How does a small protein grip a surface where oily side chains lie among acidic ones? Covering nonpolar groups is generally favorable, but taking water away from a carboxylate is costly unless another polar partner replaces it. This is the problem posed by a site on the DUF6894 domain-containing protein from Nitrobacteraceae, approached here with a 93-residue minibinder.

Target sequence: MPKYHFEIVDDYRLEDPIGQELHDADQAMTVANDIAKQIATDVVSESARNVVVIDDSGTEVYQTPISCEGKA

Starting binder: SRKEKFLERLKEAAEEAKREGRRELEGVDKEGNIYRFVITSEGDNLVFEVENPNGEVVLQARVPKDEEIVNRELRTLLDMAEPKFGMVFEVIN

The predicted pose of the binder on its target:
């Protein structure tokens, strides 16, 4: 199973050094979107932030912004 | 809420780590597996680490000791752990 690393990139980097085995890139995208949604509802930030998905080769395969205005 | 209570414990642990160098808490996923939340003081920074039941570091961050930054990044850490590992943040200790 492919392995994907999820990182939060803002003023400070939150890293996922071991990664997570997922079925495919579509599943990784779903996980990244869930993380971005959760952070957007709970954490207010003045700076742009992104959830970045990195595969085992070190390639960024997906990126999604965490909306500053996405909270309810 | 269990998440907010766990976050308050982490904030306290961060303040204790600033003075004592290191503090740990335990969190639980929905299957009952124990993850360790470790906060360590390194110079002008705090280092956050989350260890899985096998002792592997599955999340990490290095942040300045500024209270607002620490508290914001601790909440972000929980918001990542929740969907990624199925954490339910039940306080064990």
């Amino acid at each position: 199973m492919p392995k994907y690393h999820f990182e939060i990139v803002d003023d400070y980097r939150l890293e996922d050094p071991i990664g997570q085995e997922l079925h495919d890139a579509d599943q990784a995208m779903t996980v990244a979107n869930d993380i971005a949604k959760q952070i957007a509802t709970d954490v207010v930030s003045e700076s742009a932030r992104n959830v970045v998905v990195i595969d085992d080769s070190g390639t960024e395969v997906y990126q999604t912004p965490i909306s500053c205005e996405g909270k309810a | 809420s269990r998440k907010e209570k766990f976050l308050e414990r982490l904030k306290e642990a961060a303040e204790e780590a600033k003075r004592e160098g290191r503090r740990e808490l335990e969190g639980v996923d929905k299957e009952g597996n124990i993850y360790r939340f470790v906060i360590t003081s390194e110079g002008d920074n705090l280092v956050f680490e989350v260890e899985n039941p096998n002792g592997e570091v599955v999340l990490q961050a290095r942040v300045p000791k500024d209270e607002e930054i620490v508290n914001r990044e601790l909440r972000t850490l929980l918001d990542m752990a929740e969907p990624k590992f199925g954490m339910v943040f039940e306080v064990i200790n």

All structures and shifts in binding described here are computed predictions, with no experimental confirmation. Mutations are always in the binder, and each mutant is compared with the parent sequence, meaning the best design up to that point.

## Mutant 1

What happens when D79S and K84M are made together in helix 2?

Result: The mutant is expected to be a stronger binder and becomes the parent sequence. Binder D79 sits close to the like charge of target D42, whereas S79 hydrogen bonds to it and still packs against target Q38 and I39. K84M trades a salt bridge to target D16 and a hydrogen bond to target Q20 for packing against target F6, D16, Q20 and I35. Both reduced repulsion and added nonpolar contact may help, but their effects cannot be separated.

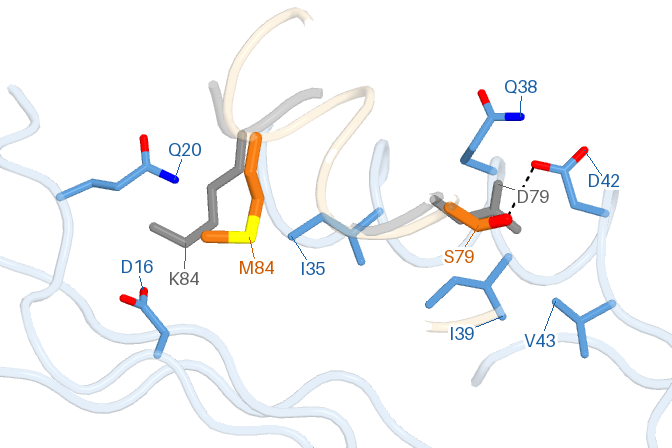
D79S and K84M near target D16, Q20, I35 and D42, with old side chains in gray, new ones in orange and target residues in blue. Here and below, any dashes link polar atoms that lie close in one sampled model; the text goes by what most predictions agree on, which may be fewer bonds.

## Mutant 2

What does reversing a charge in helix 2 with R72E do?

Result: Predicted binding is about the same, so the parent stays. Binder R72 lies near the positive target R49, while E72 hydrogen bonds to target S45 but lies near the negative target D10. One repulsion may simply replace another. Binder E73 also loses a salt bridge to target R49.

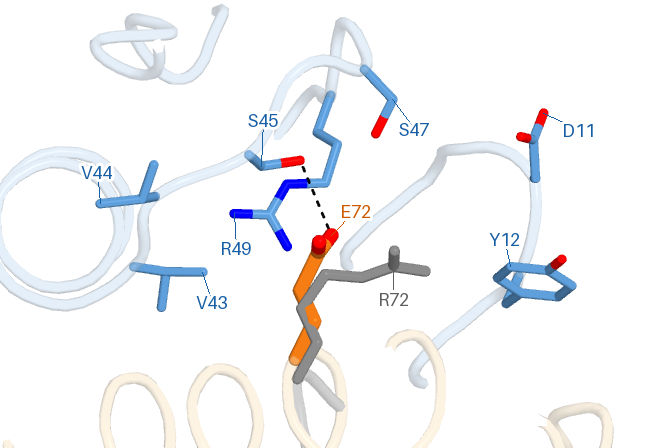
R72E with target V43, S45 and R49 among its neighbors.

## Mutant 3

Does shortening a helix 2 side chain with I69V matter?

Result: The mutant ties with the parent in silico and is set aside. Both residues rest against target Y12, suggesting that isoleucine's extra carbon is dispensable.

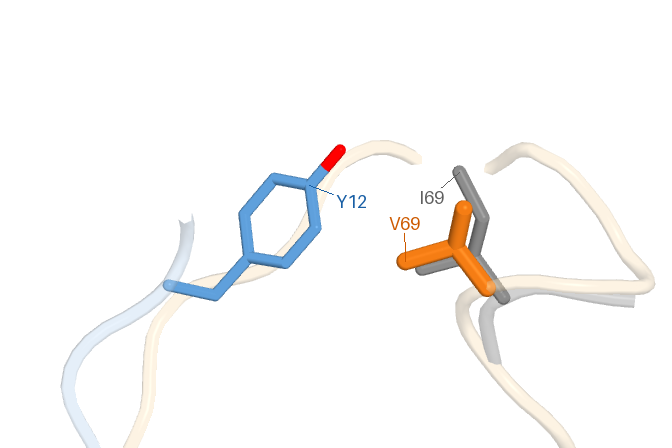
I69V beside target Y12.

## Mutant 4

How does the larger side chain of V57L fare in strand 4?

Result: No clear change in binding is expected, and V57 remains. Valine only grazes target P17 and I18, while leucine settles against P17. However, binder Q60 loses its own contact with that proline and a hydrogen bond to target E15, which may cancel the gain.

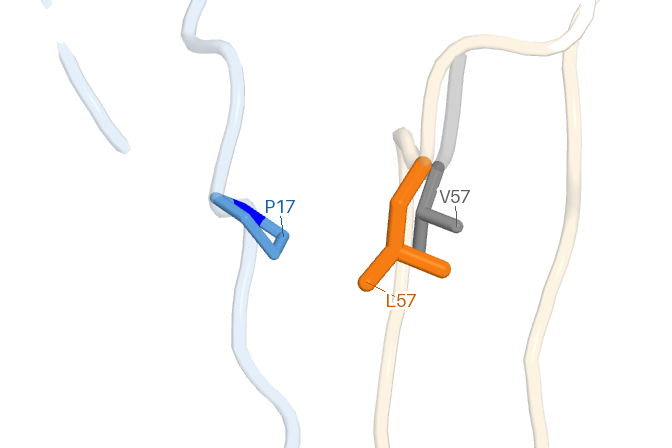
V57L beside target P17.

## Mutant 5

What follows from E56D, a shorter acid in strand 4?

Result: The mutant performs like the parent in silico and is not kept. Either acid lies against target I18, so this contact seems to tolerate a shorter reach.

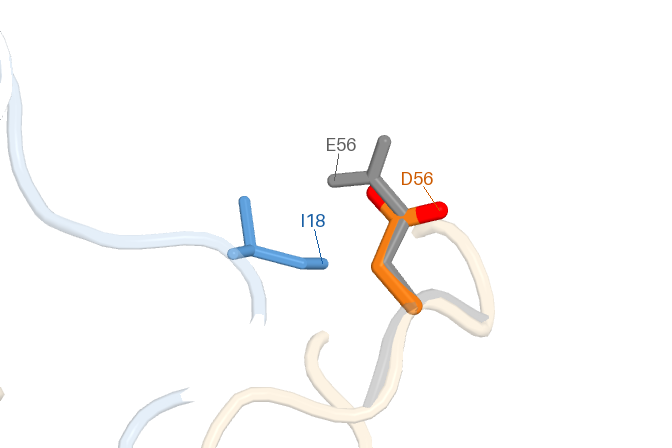
E56D next to target I18.

## Mutant 6

What if D29N in strand 1 accompanies I69V?

Result: The pair is expected to bind about as well as the parent, which is retained. Binder position 29 has no lasting contact with the target as either residue, and V69 preserves the packing against target Y12.

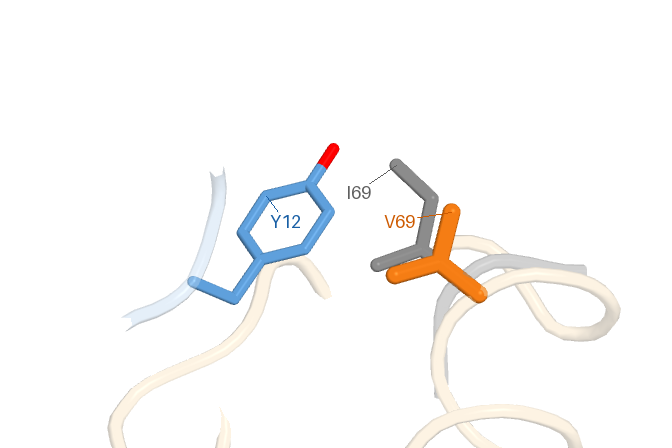
The I69V mutation and target Y12.

## Mutant 7

How does the charge reversal E73K in helix 2 fare?

Result: This mutant outperforms the parent in silico by a wide margin and becomes the new parent sequence. Binder E73 forms a salt bridge with target R49 but sits near the negative target D10. K73 instead pairs with D10 and hydrogen bonds to the backbone of target Y12, while still packing against that residue. Turning repulsion into attraction at this acidic loop probably explains the gain, although binder R72 also sheds its unfavorable proximity to target R49.

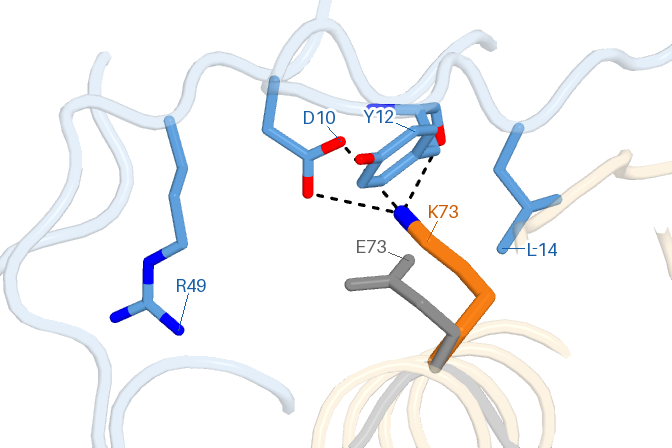
E73K among target D10, Y12, L14 and R49.

## Mutant 8

With K73 in place, what does R72E do?

Result: Expected binding is essentially unchanged, and R72 stays. Packing against target V43 gives way to a hydrogen bond with target S45, apparently an even exchange.

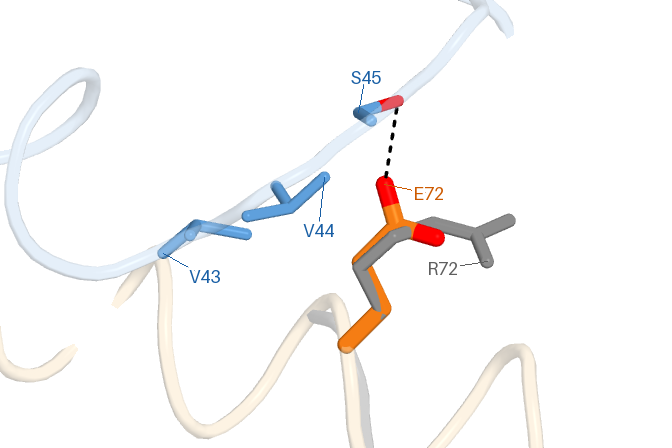
R72E alongside target V43, V44 and S45.

## Mutant 9

What comes of combining Q60F in strand 4 with P83V in helix 2?

Result: The mutant is expected to be a weaker binder and is dropped. F60 keeps the backbone hydrogen bond to target E15 but loses glutamine's additional hydrogen bond to it and the contact with target P17. V83 adds target D34 to proline's contacts with target I35 and Q38, while binder S79 stops packing against target D42. Changes at either site could be responsible.

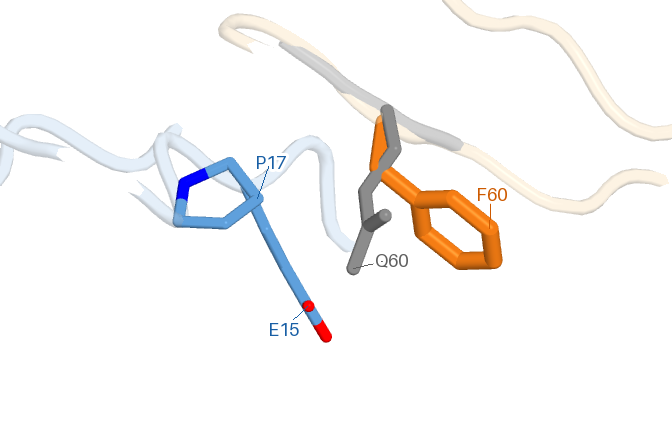
Q60F beside target E15 and P17.

## Mutant 10

Does removing a hydroxyl from helix 2 with S79A make a difference?

Result: The two designs are level in silico, so S79 remains. Alanine still packs against target Q38, I39 and D42 but cannot form serine's hydrogen bond to D42. That bond therefore seems to contribute little.

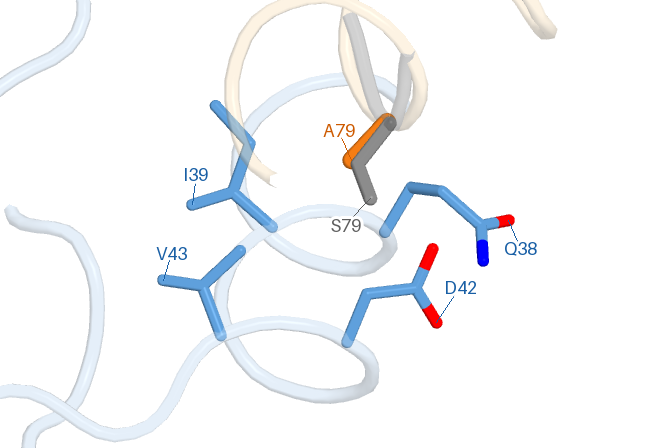
S79A facing target Q38, I39, D42 and V43.

## Mutant 11

What is the effect of R2D in helix 1?

Result: Predicted binding holds steady, and the mutation is not adopted. Neither side chain makes a persistent target contact, which probably explains the indifference to charge.

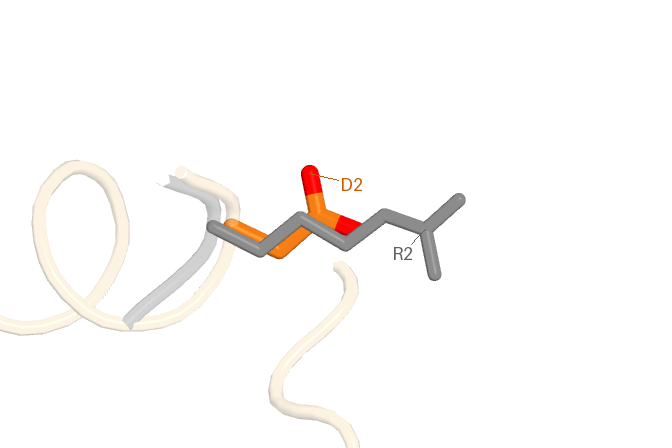
R2D, with no target residue near enough to be drawn.

## Mutant 12

How does Q60V, a branched nonpolar residue in strand 4, compare?

Result: It is expected to be a comparable binder, and Q60 stays. Valine retains the backbone hydrogen bond to target E15 and packs against target E15 and P17. Glutamine's side-chain hydrogen bond appears replaceable.

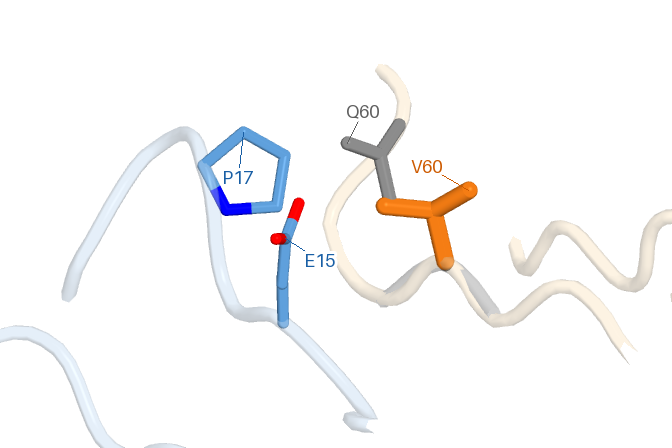
Q60V near target E15 and P17.

## Mutant 13

What if Q60F is paired with F85Y in helix 2?

Result: The mutant matches the parent in silico and is not carried forward. F60 again holds the backbone bond to target E15 and loses target P17. Binder F85 only brushes target Q20, and Y85 is similarly peripheral to target D16 and Q20. Since Q60F is tolerated here, the setback in mutant 9 may stem from P83V or from that particular combination.

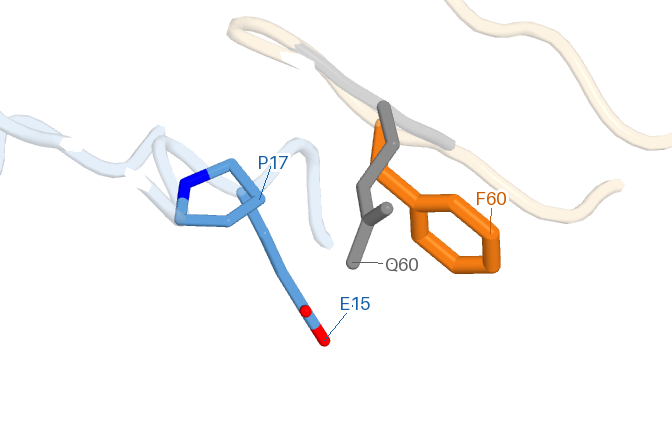
Q60F with target E15 and P17.

## Mutant 14

How do L77I and F85Y behave together in helix 2?

Result: Binding is predicted to be similar, so the parent stands. Like leucine, I77 contacts target L14, although binder L59 no longer does. Y85 remains at the fringe of the interface. The packing around target L14 seems able to absorb a modest change of shape.

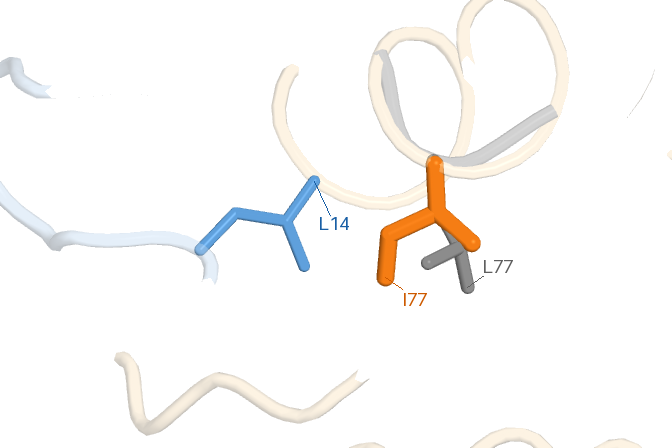
L77I next to target L14.

## Mutant 15

What does an aromatic ring do in strand 4, with E56Y?

Result: The mutant neither outperforms nor underperforms in silico, and E56 is kept. Tyrosine lies against target I18 as glutamate does, and its ring finds no new partner.

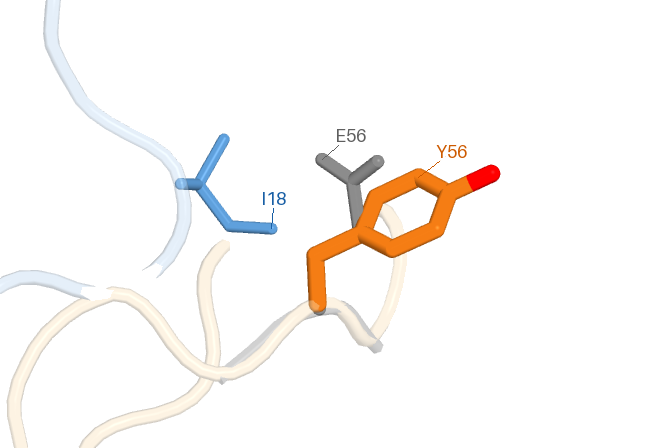
E56Y beside target I18.

## Mutant 16

What happens with K3S in helix 1 and K73H in helix 2?

Result: The mutant underperforms in silico and is discarded. K3S removes a salt bridge to target D42. H73 still packs against target Y12 but loses the bond to its backbone, and offers target D10 a hydrogen bond in place of a salt bridge. Histidine is mostly uncharged at neutral pH, so lost attraction at either position is a plausible cause. Binder M80 also loses contact with target F6.

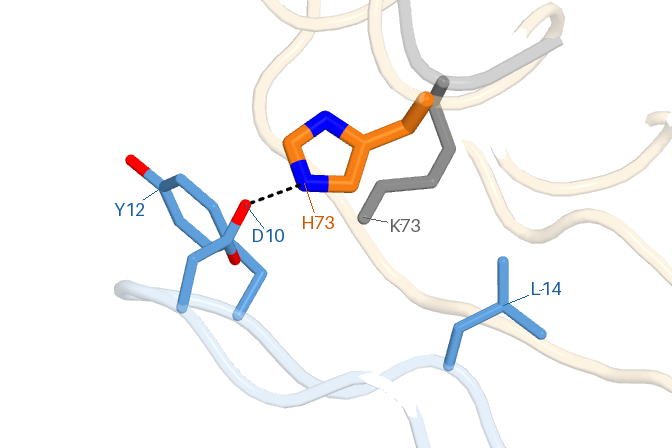
K73H near target D10, Y12 and L14.

## Mutant 17

How does helix 2 respond to I69L with K73V?

Result: A weaker binder is expected, and the parent is retained. Both new residues touch target Y12, but valine cannot reproduce lysine's salt bridge or hydrogen bond, and binder V63 and P64 lose their contacts with Y12. Binder R72 gains salt bridges to target D10 and D11, apparently without making up the difference. Losing K73 is a likely cause, though I69L may contribute.

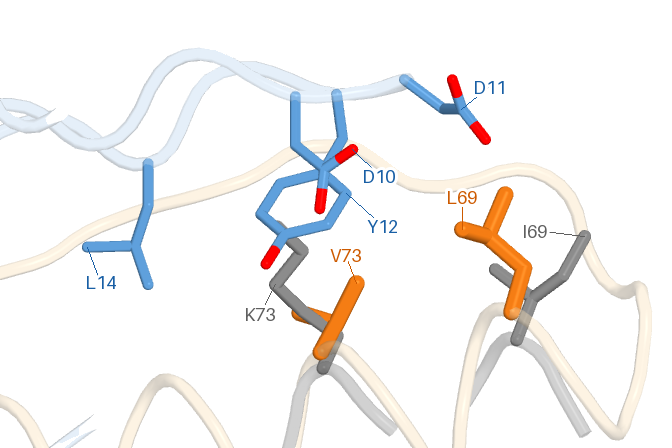
K73V and I69L among target D10, D11, Y12 and L14.

## Mutant 18

What do E56R in strand 4 and F85L in helix 2 do together?

Result: The mutant is on a par with the parent in silico and is not adopted. R56 keeps the contact with target I18 but approaches the positive charge of the target's own K3. L85, like phenylalanine, hardly reaches target Q20. New packing of binder V57 against target P17 and binder M84 against target D16 may offset any repulsion.

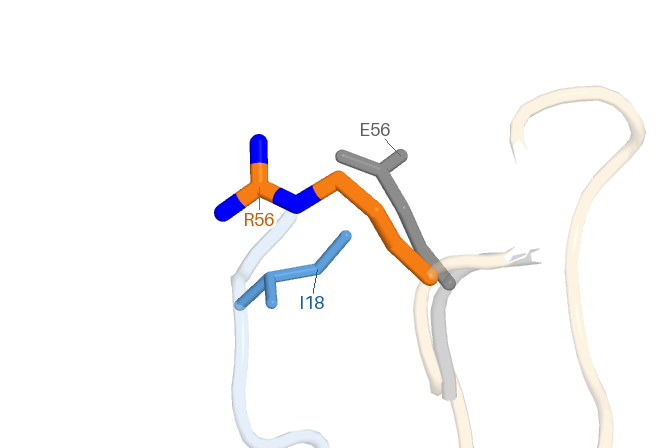
E56R next to target I18.

## What does this target want from a binder?

The best design overall is mutant 7, which carries E73K, D79S and K84M and is expected to be a much stronger binder than the starting design.

Final sequence: SRKEKFLERLKEAAEEAKREGRRELEGVDKEGNIYRFVITSEGDNLVFEVENPNGEVVLQARVPKDEEIVNRKLRTLLSMAEPMFGMVFEVIN

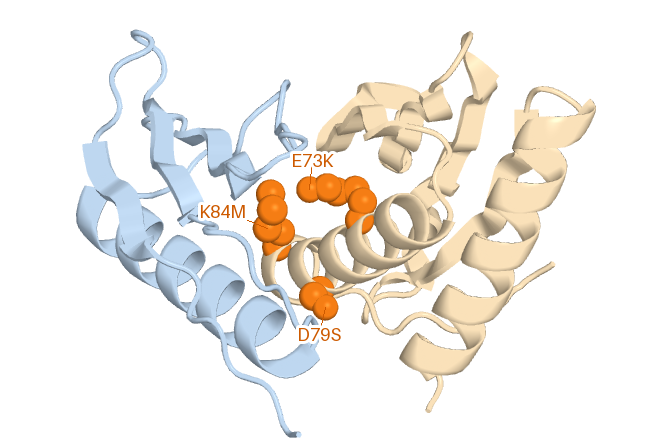
The final complex, with the target in pale blue, the binder in pale orange and the side chains changed from the start as orange spheres.

The predictions favor a largely nonpolar center built from helix 2 and strand 4. Binder T76, M80 and M84 together cover target F6, I8, I35 and I39. Binder L59, A61 and L77 meet target L14, while binder V63, P64 and I69 gather around target Y12. Binder position 60 pairs with target E15 through its backbone, so several side chains can serve there.

Around that center, the predictions favor side chains that suit the target's acids. The clearest case is lysine at binder position 73, reaching target D10 and the backbone of target Y12. Binder K3 supplies a positive partner for target D42. A small neutral residue at position 79, either serine or alanine, is favored in combination with methionine at 84.

The modelled results argue against an acid at binder position 73, and possibly at 79. They also suggest caution in replacing binder K73, K3 or P83, although those losses all come from double mutants. The substitutions tried at binder positions 2, 29, 56, 57, 72 and 85 offer no clear predicted gain.